A binder for this SET domain-containing protein from Saccharomycetales must satisfy several kinds of chemistry at once. The site is built largely of loops, where aromatic rings lie among charged side chains and backbone groups, and any polar group that loses its water needs a new partner.

Target sequence: MSASKPKNWPEGLIFVTRNVYSKKLAADELAAIGHDVKKQATVRAQNPSNLVKIKKILDPKHPAYGQNGLFAARKLAPGSHVIDYLGYVHNSQDTDPTSDYDIQLDKQSGIAIDAQKWGTEARMINDYRGIQSKPNVKFDDHYVDGQLRVAVFVLNQPISAGDELCINYGKGFWQARVGS

Starting minibinder, 70 residues with four helices: MDPLREITEEEGRAVLRLFAKYYPEEYAEMQRLGITAEEFIEMVRAGAIRGLNARILRLNLEQVKRNGYR

The two are predicted to dock like this:
Amino acid sequence: MSASKPKNWPEGLIFVTRNVYSKKLAADELAAIGHDVKKQATVRAQNPSNLVKIKKILDPKHPAYGQNGLFAARKLAPGSHVIDYLGYVHNSQDTDPTSDYDIQLDKQSGIAIDAQKWGTEARMINDYRGIQSKPNVKFDDHYVDGQLRVAVFVLNQPISAGDELCINYGKGFWQARVGS
Amino acid sequence: MDPLREITEEEGRAVLRLFAKYYPEEYAEMQRLGITAEEFIEMVRAGAIRGLNARILRLNLEQVKRNGYR
């Protein structure tokens, strides 16, 4: 039985409770991210979260007006885990250049998670700029049953119920150019 | 058809003005790296900016199209 979708989950997107792994990932790439094909069905799921709500952005001044944002359903403690950023896990050769939702999973191997088509509520988190003065969440590494994930964590201040979760999208925007 | 790949010169310059307004540290880094407006536009058209960074630019482009090239 498939898990229920979160409330307000958009048509045309696939909600997932575990990462979807490209069949093109090599054994050393799978090892780098701790993925064991035999254990996939038993790795702890990220079910629809009671900590967050998906809402359509109705304020015309909001940079993502007409699209979705992610909001706290209750007070969230500083440093706490909010939700995993799940999606399609792929190597660098299999990158979809049109995706807006591809993020780094493992820098050394070049493995990424693409939430363009498959994802969790985490894909709805907007950049903080134009919305509030600071981000209130971050992406960070999160190990679940030995498997590397990217997850969303509250920064150093609590988040009140009803507040929008916002992240710093632009961190490392020019990083590829800087390394020359 | 990806609107970012088909961005016009006028749209690209407007997107860059929004980038400078909302992402002033990232814009300052662009200037330190010597990336011109023309080079920025070519990077956008080529898909060299990806993932969440592309989403930033897509939202800017949507705003430019709603509000005009001012």

All structures here are computed, and each effect on binding reflects a model's judgment of the interface, not a measurement. Each candidate is made from the best design so far, called the reference, and compared with it. Replacements are always in the binder.

Replacing Arg55 with Glu, in helix 4, is predicted to weaken binding greatly. The arginine hydrogen-bonds to target Gln67, Tyr101, Asn126 and Tyr169 and lies against Asp100. With glutamate, no reliable complex emerges, plausibly because an acid cannot donate those bonds and is repelled by the aspartate.

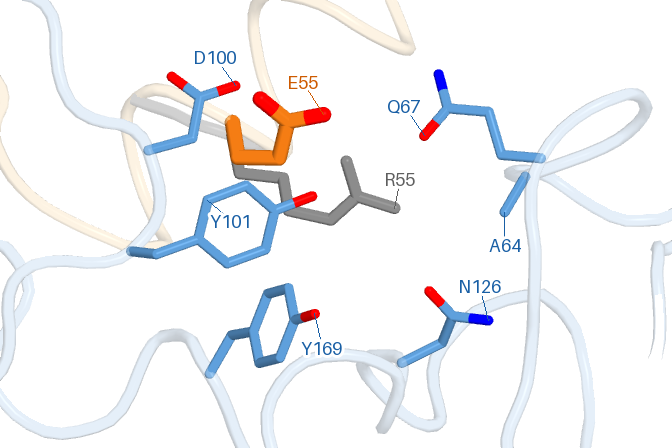
Arg55 to Glu, overlaid on the reference pose near target Gln67, Asp100 and Tyr169, with the old side chain gray, the new one orange and target residues blue. Throughout, dashed lines are the polar contacts of just the one model drawn; the discussion ignores those that don't recur across predictions.

Ala48 to Glu, in the loop before helix 4, is predicted to strengthen binding. Alanine has no lasting contact, whereas glutamate reaches target Arg177 and forms a salt bridge, the likely source of the gain. This candidate becomes the reference.

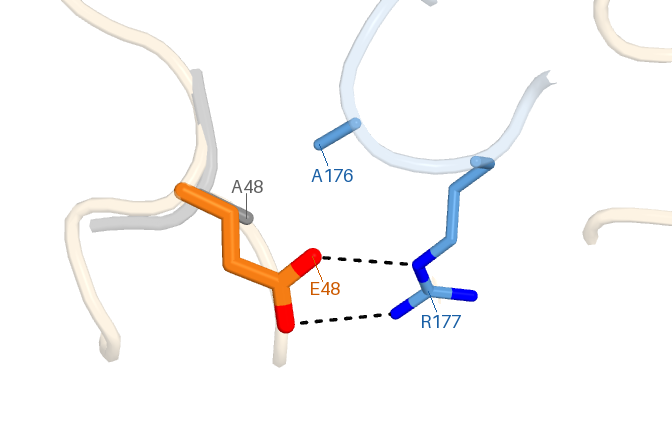
Ala48 to Glu, beside target Ala176 and Arg177.

Leu59 to Asn, in helix 4, is predicted to be harmful. Packing against target Ala64 gives way to a hydrogen bond with target Gln67, while binder Arg55 and Glu62 lose their bonds to that glutamine. The new amide may simply displace existing partners.

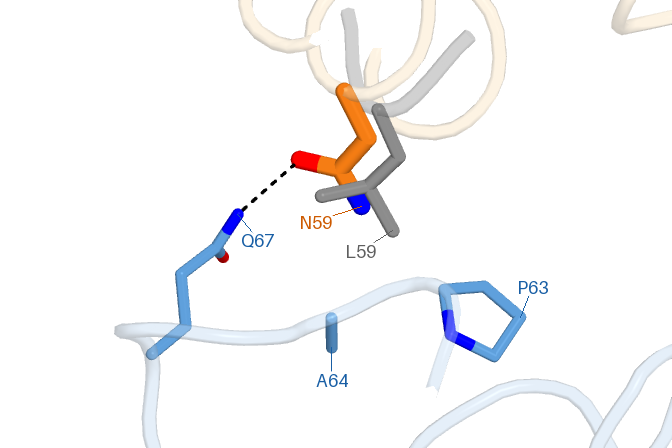
Leu59 to Asn, with target Pro63, Ala64 and Gln67.

A candidate combining Glu29 to Lys, Arg50 to Tyr and Asn53 to Gln is predicted to bind far worse. In the loop, Tyr50 adds contact with target Thr95, but Lys29 in helix 2 only grazes target Trp174, where glutamate rested. The longer amide at 53 loses a hydrogen bond to the backbone of target Gly170, and binder Leu52 loses its backbone bond to target Asp100. No single replacement can be blamed.

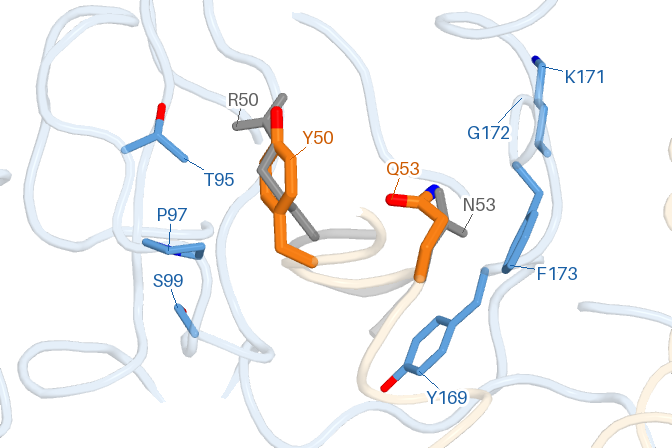
Asn53 to Gln and Arg50 to Tyr, near target Thr95, Pro97 and Phe173.

Together, Arg50 to Thr, Gly51 to Glu and Arg55 to Tyr are predicted to be very harmful. In the reference, Arg50 touches target Pro97 and Gly51 pairs backbone to backbone with target Ser99. The candidate has no dependable placement, perhaps because it gives up both glycine's flexibility and the hydrogen bonds of Arg55.

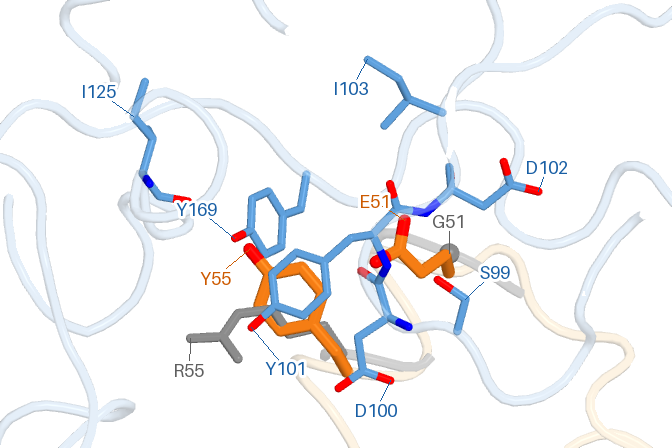
Arg55 to Tyr and Gly51 to Glu, overlaid on the reference pose near target Ser99, Asp100 and Tyr169.

Within helix 4, Leu52 to Gln, Ile56 to Lys and Glu62 to Arg are predicted to weaken binding. Gln52 lacks leucine's hydrophobic contacts with target Ile103 and Phe139, and Arg62 drops the hydrogen bond to target Gln67. Lys56 trades packing against target Tyr169 for a salt bridge to Asp127, but the target's positive Arg129 is close and may offset that attraction.

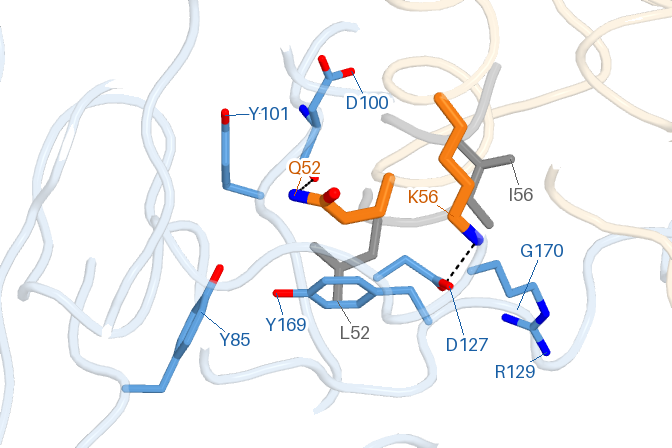
Leu52 to Gln and Ile56 to Lys, with target Asp100, Asp127, Arg129 and Tyr169.

With Arg50 to Asn, Gly51 to Phe and Arg55 to Thr, the design is predicted to bind much worse. It cannot be placed with confidence, so there are no new contacts to read. Threonine is probably too short to reach the partners of Arg55, and phenylalanine may crowd the binder's loop.

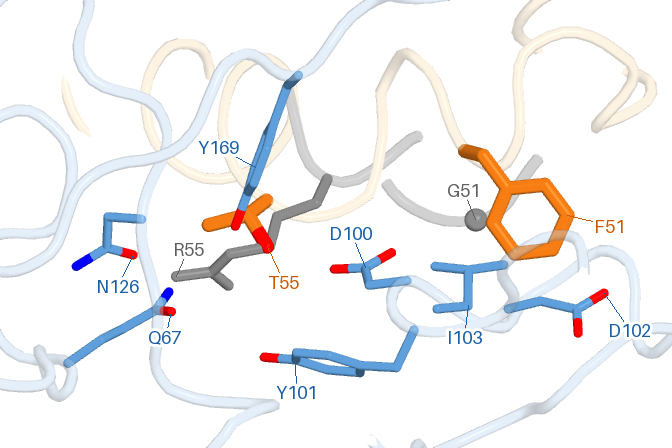
Arg55 to Thr and Gly51 to Phe, overlaid on the reference pose near target Asp100, Tyr101 and Asn126.

Ile49 to Val, Asn53 to Trp and Arg66 to Gln are jointly predicted to weaken binding sharply. Val49 and Trp53 both still meet target Phe173, but the bond from position 53 to target Gly170 disappears. Gln66, late in helix 4, scarcely reaches target Tyr65, against which arginine lay. Both larger residues tried at 53 lose the same bond, suggesting that asparagine's size matters, though neither is tested alone.

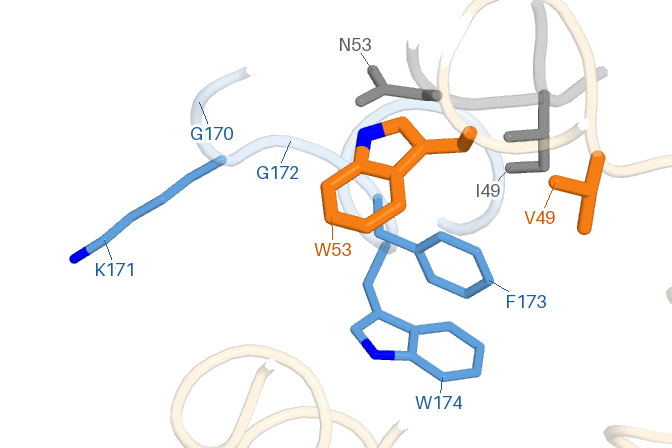
Asn53 to Trp and Ile49 to Val, beside target Gly170, Phe173 and Trp174.

The combination of Phe19 to Tyr, Glu29 to Tyr and Leu52 to Lys is predicted to be severely harmful. In the reference, Phe19 of helix 1 lies against target Phe173 and Trp174, Glu29 touches that tryptophan, and Leu52 nestles among target Ile103, Phe139 and Tyr169. Burying a hydroxyl or a charge in such surroundings is probably costly, but no trustworthy pose is available to check.

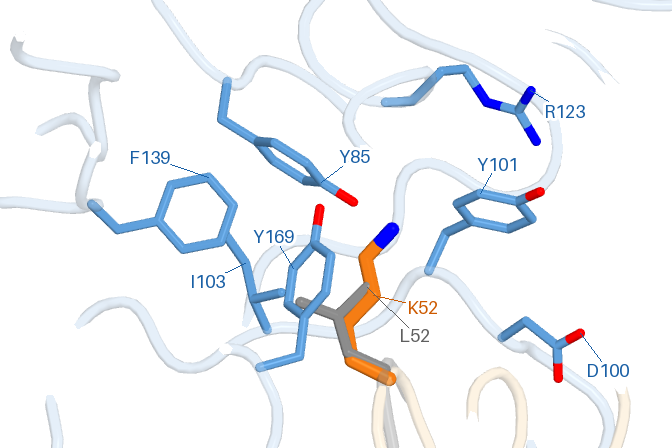
Leu52 to Lys, among target Ile103, Phe139 and Tyr169.

A candidate with Glu26 to Trp, Gly47 to Arg and Leu59 to Asn is predicted to bind better. In helix 2, Trp26 keeps a backbone hydrogen bond to target Trp174 and adds packing against Arg129 and Phe173. Where the loop glycine offered almost nothing, Arg47 bonds to the backbone of target Pro97, Thr98 and Ser99 and forms a salt bridge with Asp100. Asn59 shifts from target Ala64 to Gln67. Since it was unfavorable alone, the other two probably supply the gain. All three enter the reference.

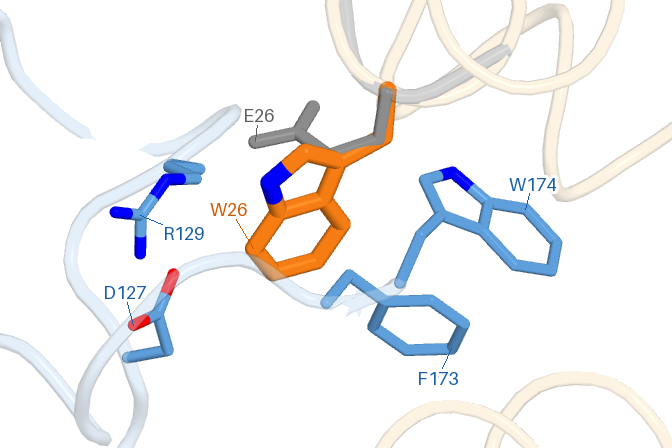
Glu26 to Trp, with the old binder overlaid on the new pose, near target Arg129, Phe173 and Trp174.

On its own, Ile56 to Lys is predicted to weaken binding greatly. Isoleucine sits against the rings of target Tyr169 and Phe173, and lysine yields no convincing complex. This aromatic surface appears to need a nonpolar partner.

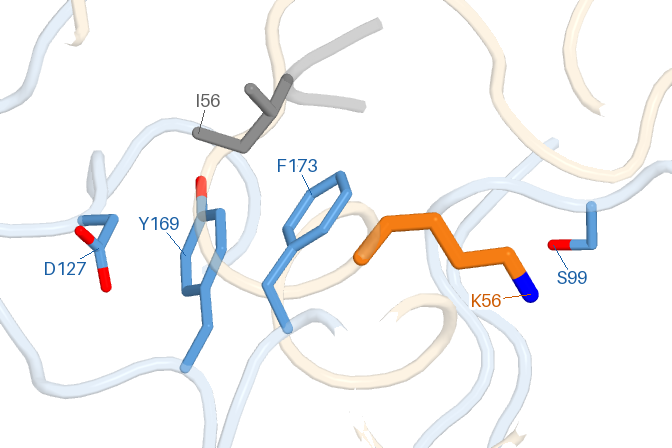
Ile56 to Lys, overlaid on the reference pose near target Asp127, Tyr169 and Phe173.

Gln63 to Met, in helix 4, is predicted to be very harmful. Glutamine hydrogen-bonds to the backbone of target Pro63 and touches Tyr65, while methionine merely rests on the proline. Binder Tyr22 also loses target Pro60 and His62, and binder Asp2 loses target Thr98, suggesting a wider shift in the fit.

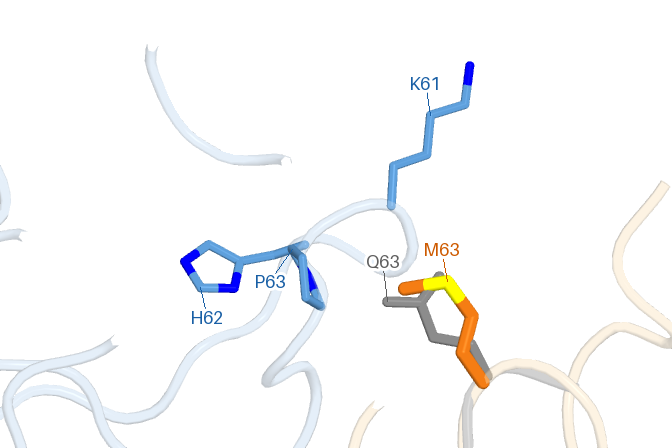
Gln63 to Met, with the old binder overlaid on the new pose, beside target Lys61, His62 and Pro63.

Arg55 to Lys, Gln63 to Met and Asn67 to Leu give a design predicted to bind worse. The reference arginine bonds to target Tyr101, Asn126 and Tyr169 and to the backbone of Asn68, Arg123 and Ile125. Lysine occupies the same region without those bonds. Met63 again lacks glutamine's backbone bond, and Leu67 only brushes target Pro60.

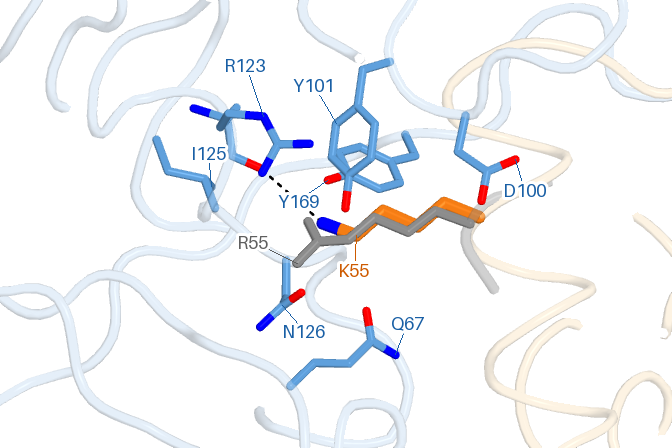
Arg55 to Lys, with target Tyr101, Arg123, Ile125, Asn126 and Tyr169.

Arg55 to Lys, Arg66 to Ile and Asn67 to Leu are together predicted to be helpful. Here lysine does hydrogen-bond to target Tyr169 and the backbone of Arg123 and Ile125, preserving part of arginine's network. Ile66 keeps the contact with target Tyr65, and Leu67 joins it from a previously idle position. This nonpolar cover for the ring may explain the gain, although no replacement is isolated. The candidate becomes the reference.

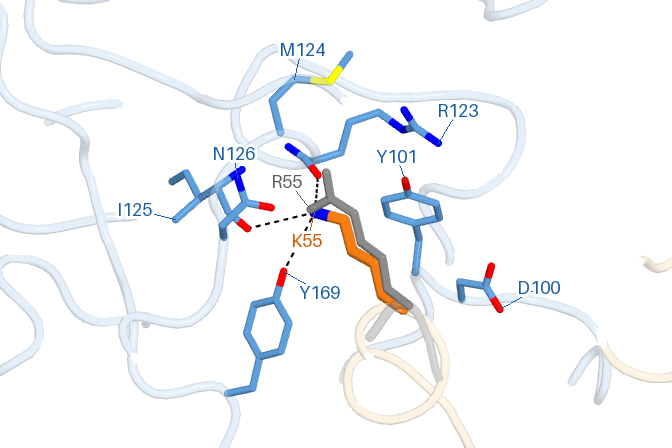
Arg55 to Lys, among target Asp100, Tyr101, Arg123, Ile125 and Tyr169.

In this background, Gln63 to Met is predicted to be harmless, leaving binding about the same. Methionine gives up a bond to the backbone of target His62, but touches Pro63 while keeping contact with Tyr65. That retained packing may be why it is tolerated here. The reference keeps glutamine.

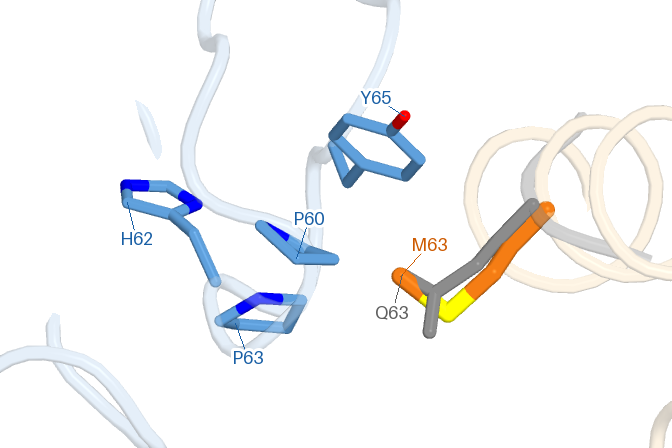
Gln63 to Met, beside target His62, Pro63 and Tyr65.

Leu4 to Val, Leu33 to Val and Lys55 to Tyr are predicted to weaken binding drastically. Leu4, near the binder's amino terminus, hardly meets the target, whereas Leu33 in helix 2 contacts target Trp174 and Val178. No reliable pose results. Valine may fall short of that patch, and tyrosine probably cannot stand in for a slender cation at 55.

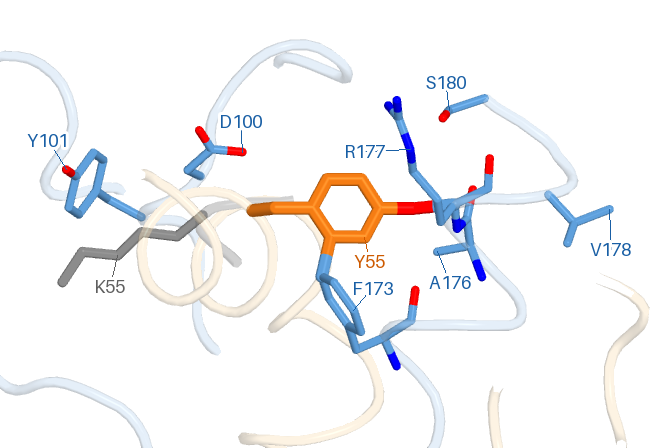
Lys55 to Tyr, with target Asp100, Tyr101, Phe173 and Arg177.

The best design carries Glu26 to Trp, Gly47 to Arg, Ala48 to Glu, Arg55 to Lys, Leu59 to Asn, Arg66 to Ile and Asn67 to Leu. It is predicted to bind far better than the start, with a confidently modelled interface.

Final sequence: MDPLREITEEEGRAVLRLFAKYYPEWYAEMQRLGITAEEFIEMVRAREIRGLNAKILRNNLEQVKILGYR

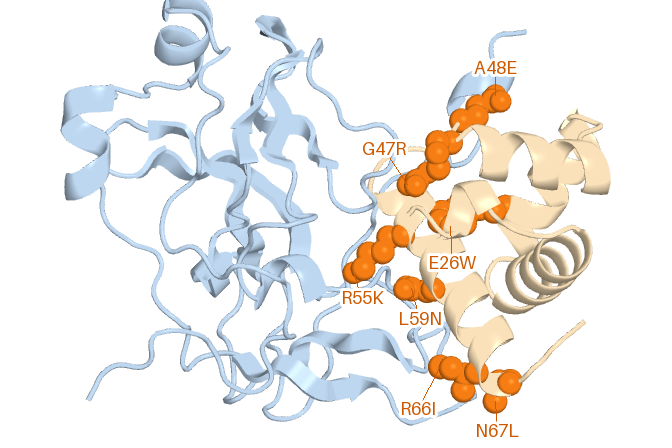
The final complex, with the target pale blue, the binder pale orange and side chains that differ from the start as orange spheres.

The predictions favor a long, positive hydrogen-bond donor at binder position 55, beside target Asp100, Tyr101 and Tyr169: arginine or, in a suitable background, lysine. Around it they favor nonpolar Leu52 and Ile56, and probably the compact Asn53. Target Phe173 and Trp174 take a broad hydrophobic cover that includes binder Phe19, Trp26, Leu33 and Ile49, while target Tyr65 accepts aliphatic residues at 66 and 67. Charges suit the binder's loop, where Arg47 meets target Asp100 and Glu48 meets target Arg177, though only the benefit of Glu48 is shown alone.

The predictions disfavor acidic, short or aromatic residues at 55, polar or charged ones at 52 and 56, and larger ones at 53, with much of that evidence coming from combined replacements. At 63, glutamine is the safer choice, since tolerance of methionine depends on the rest of the binder.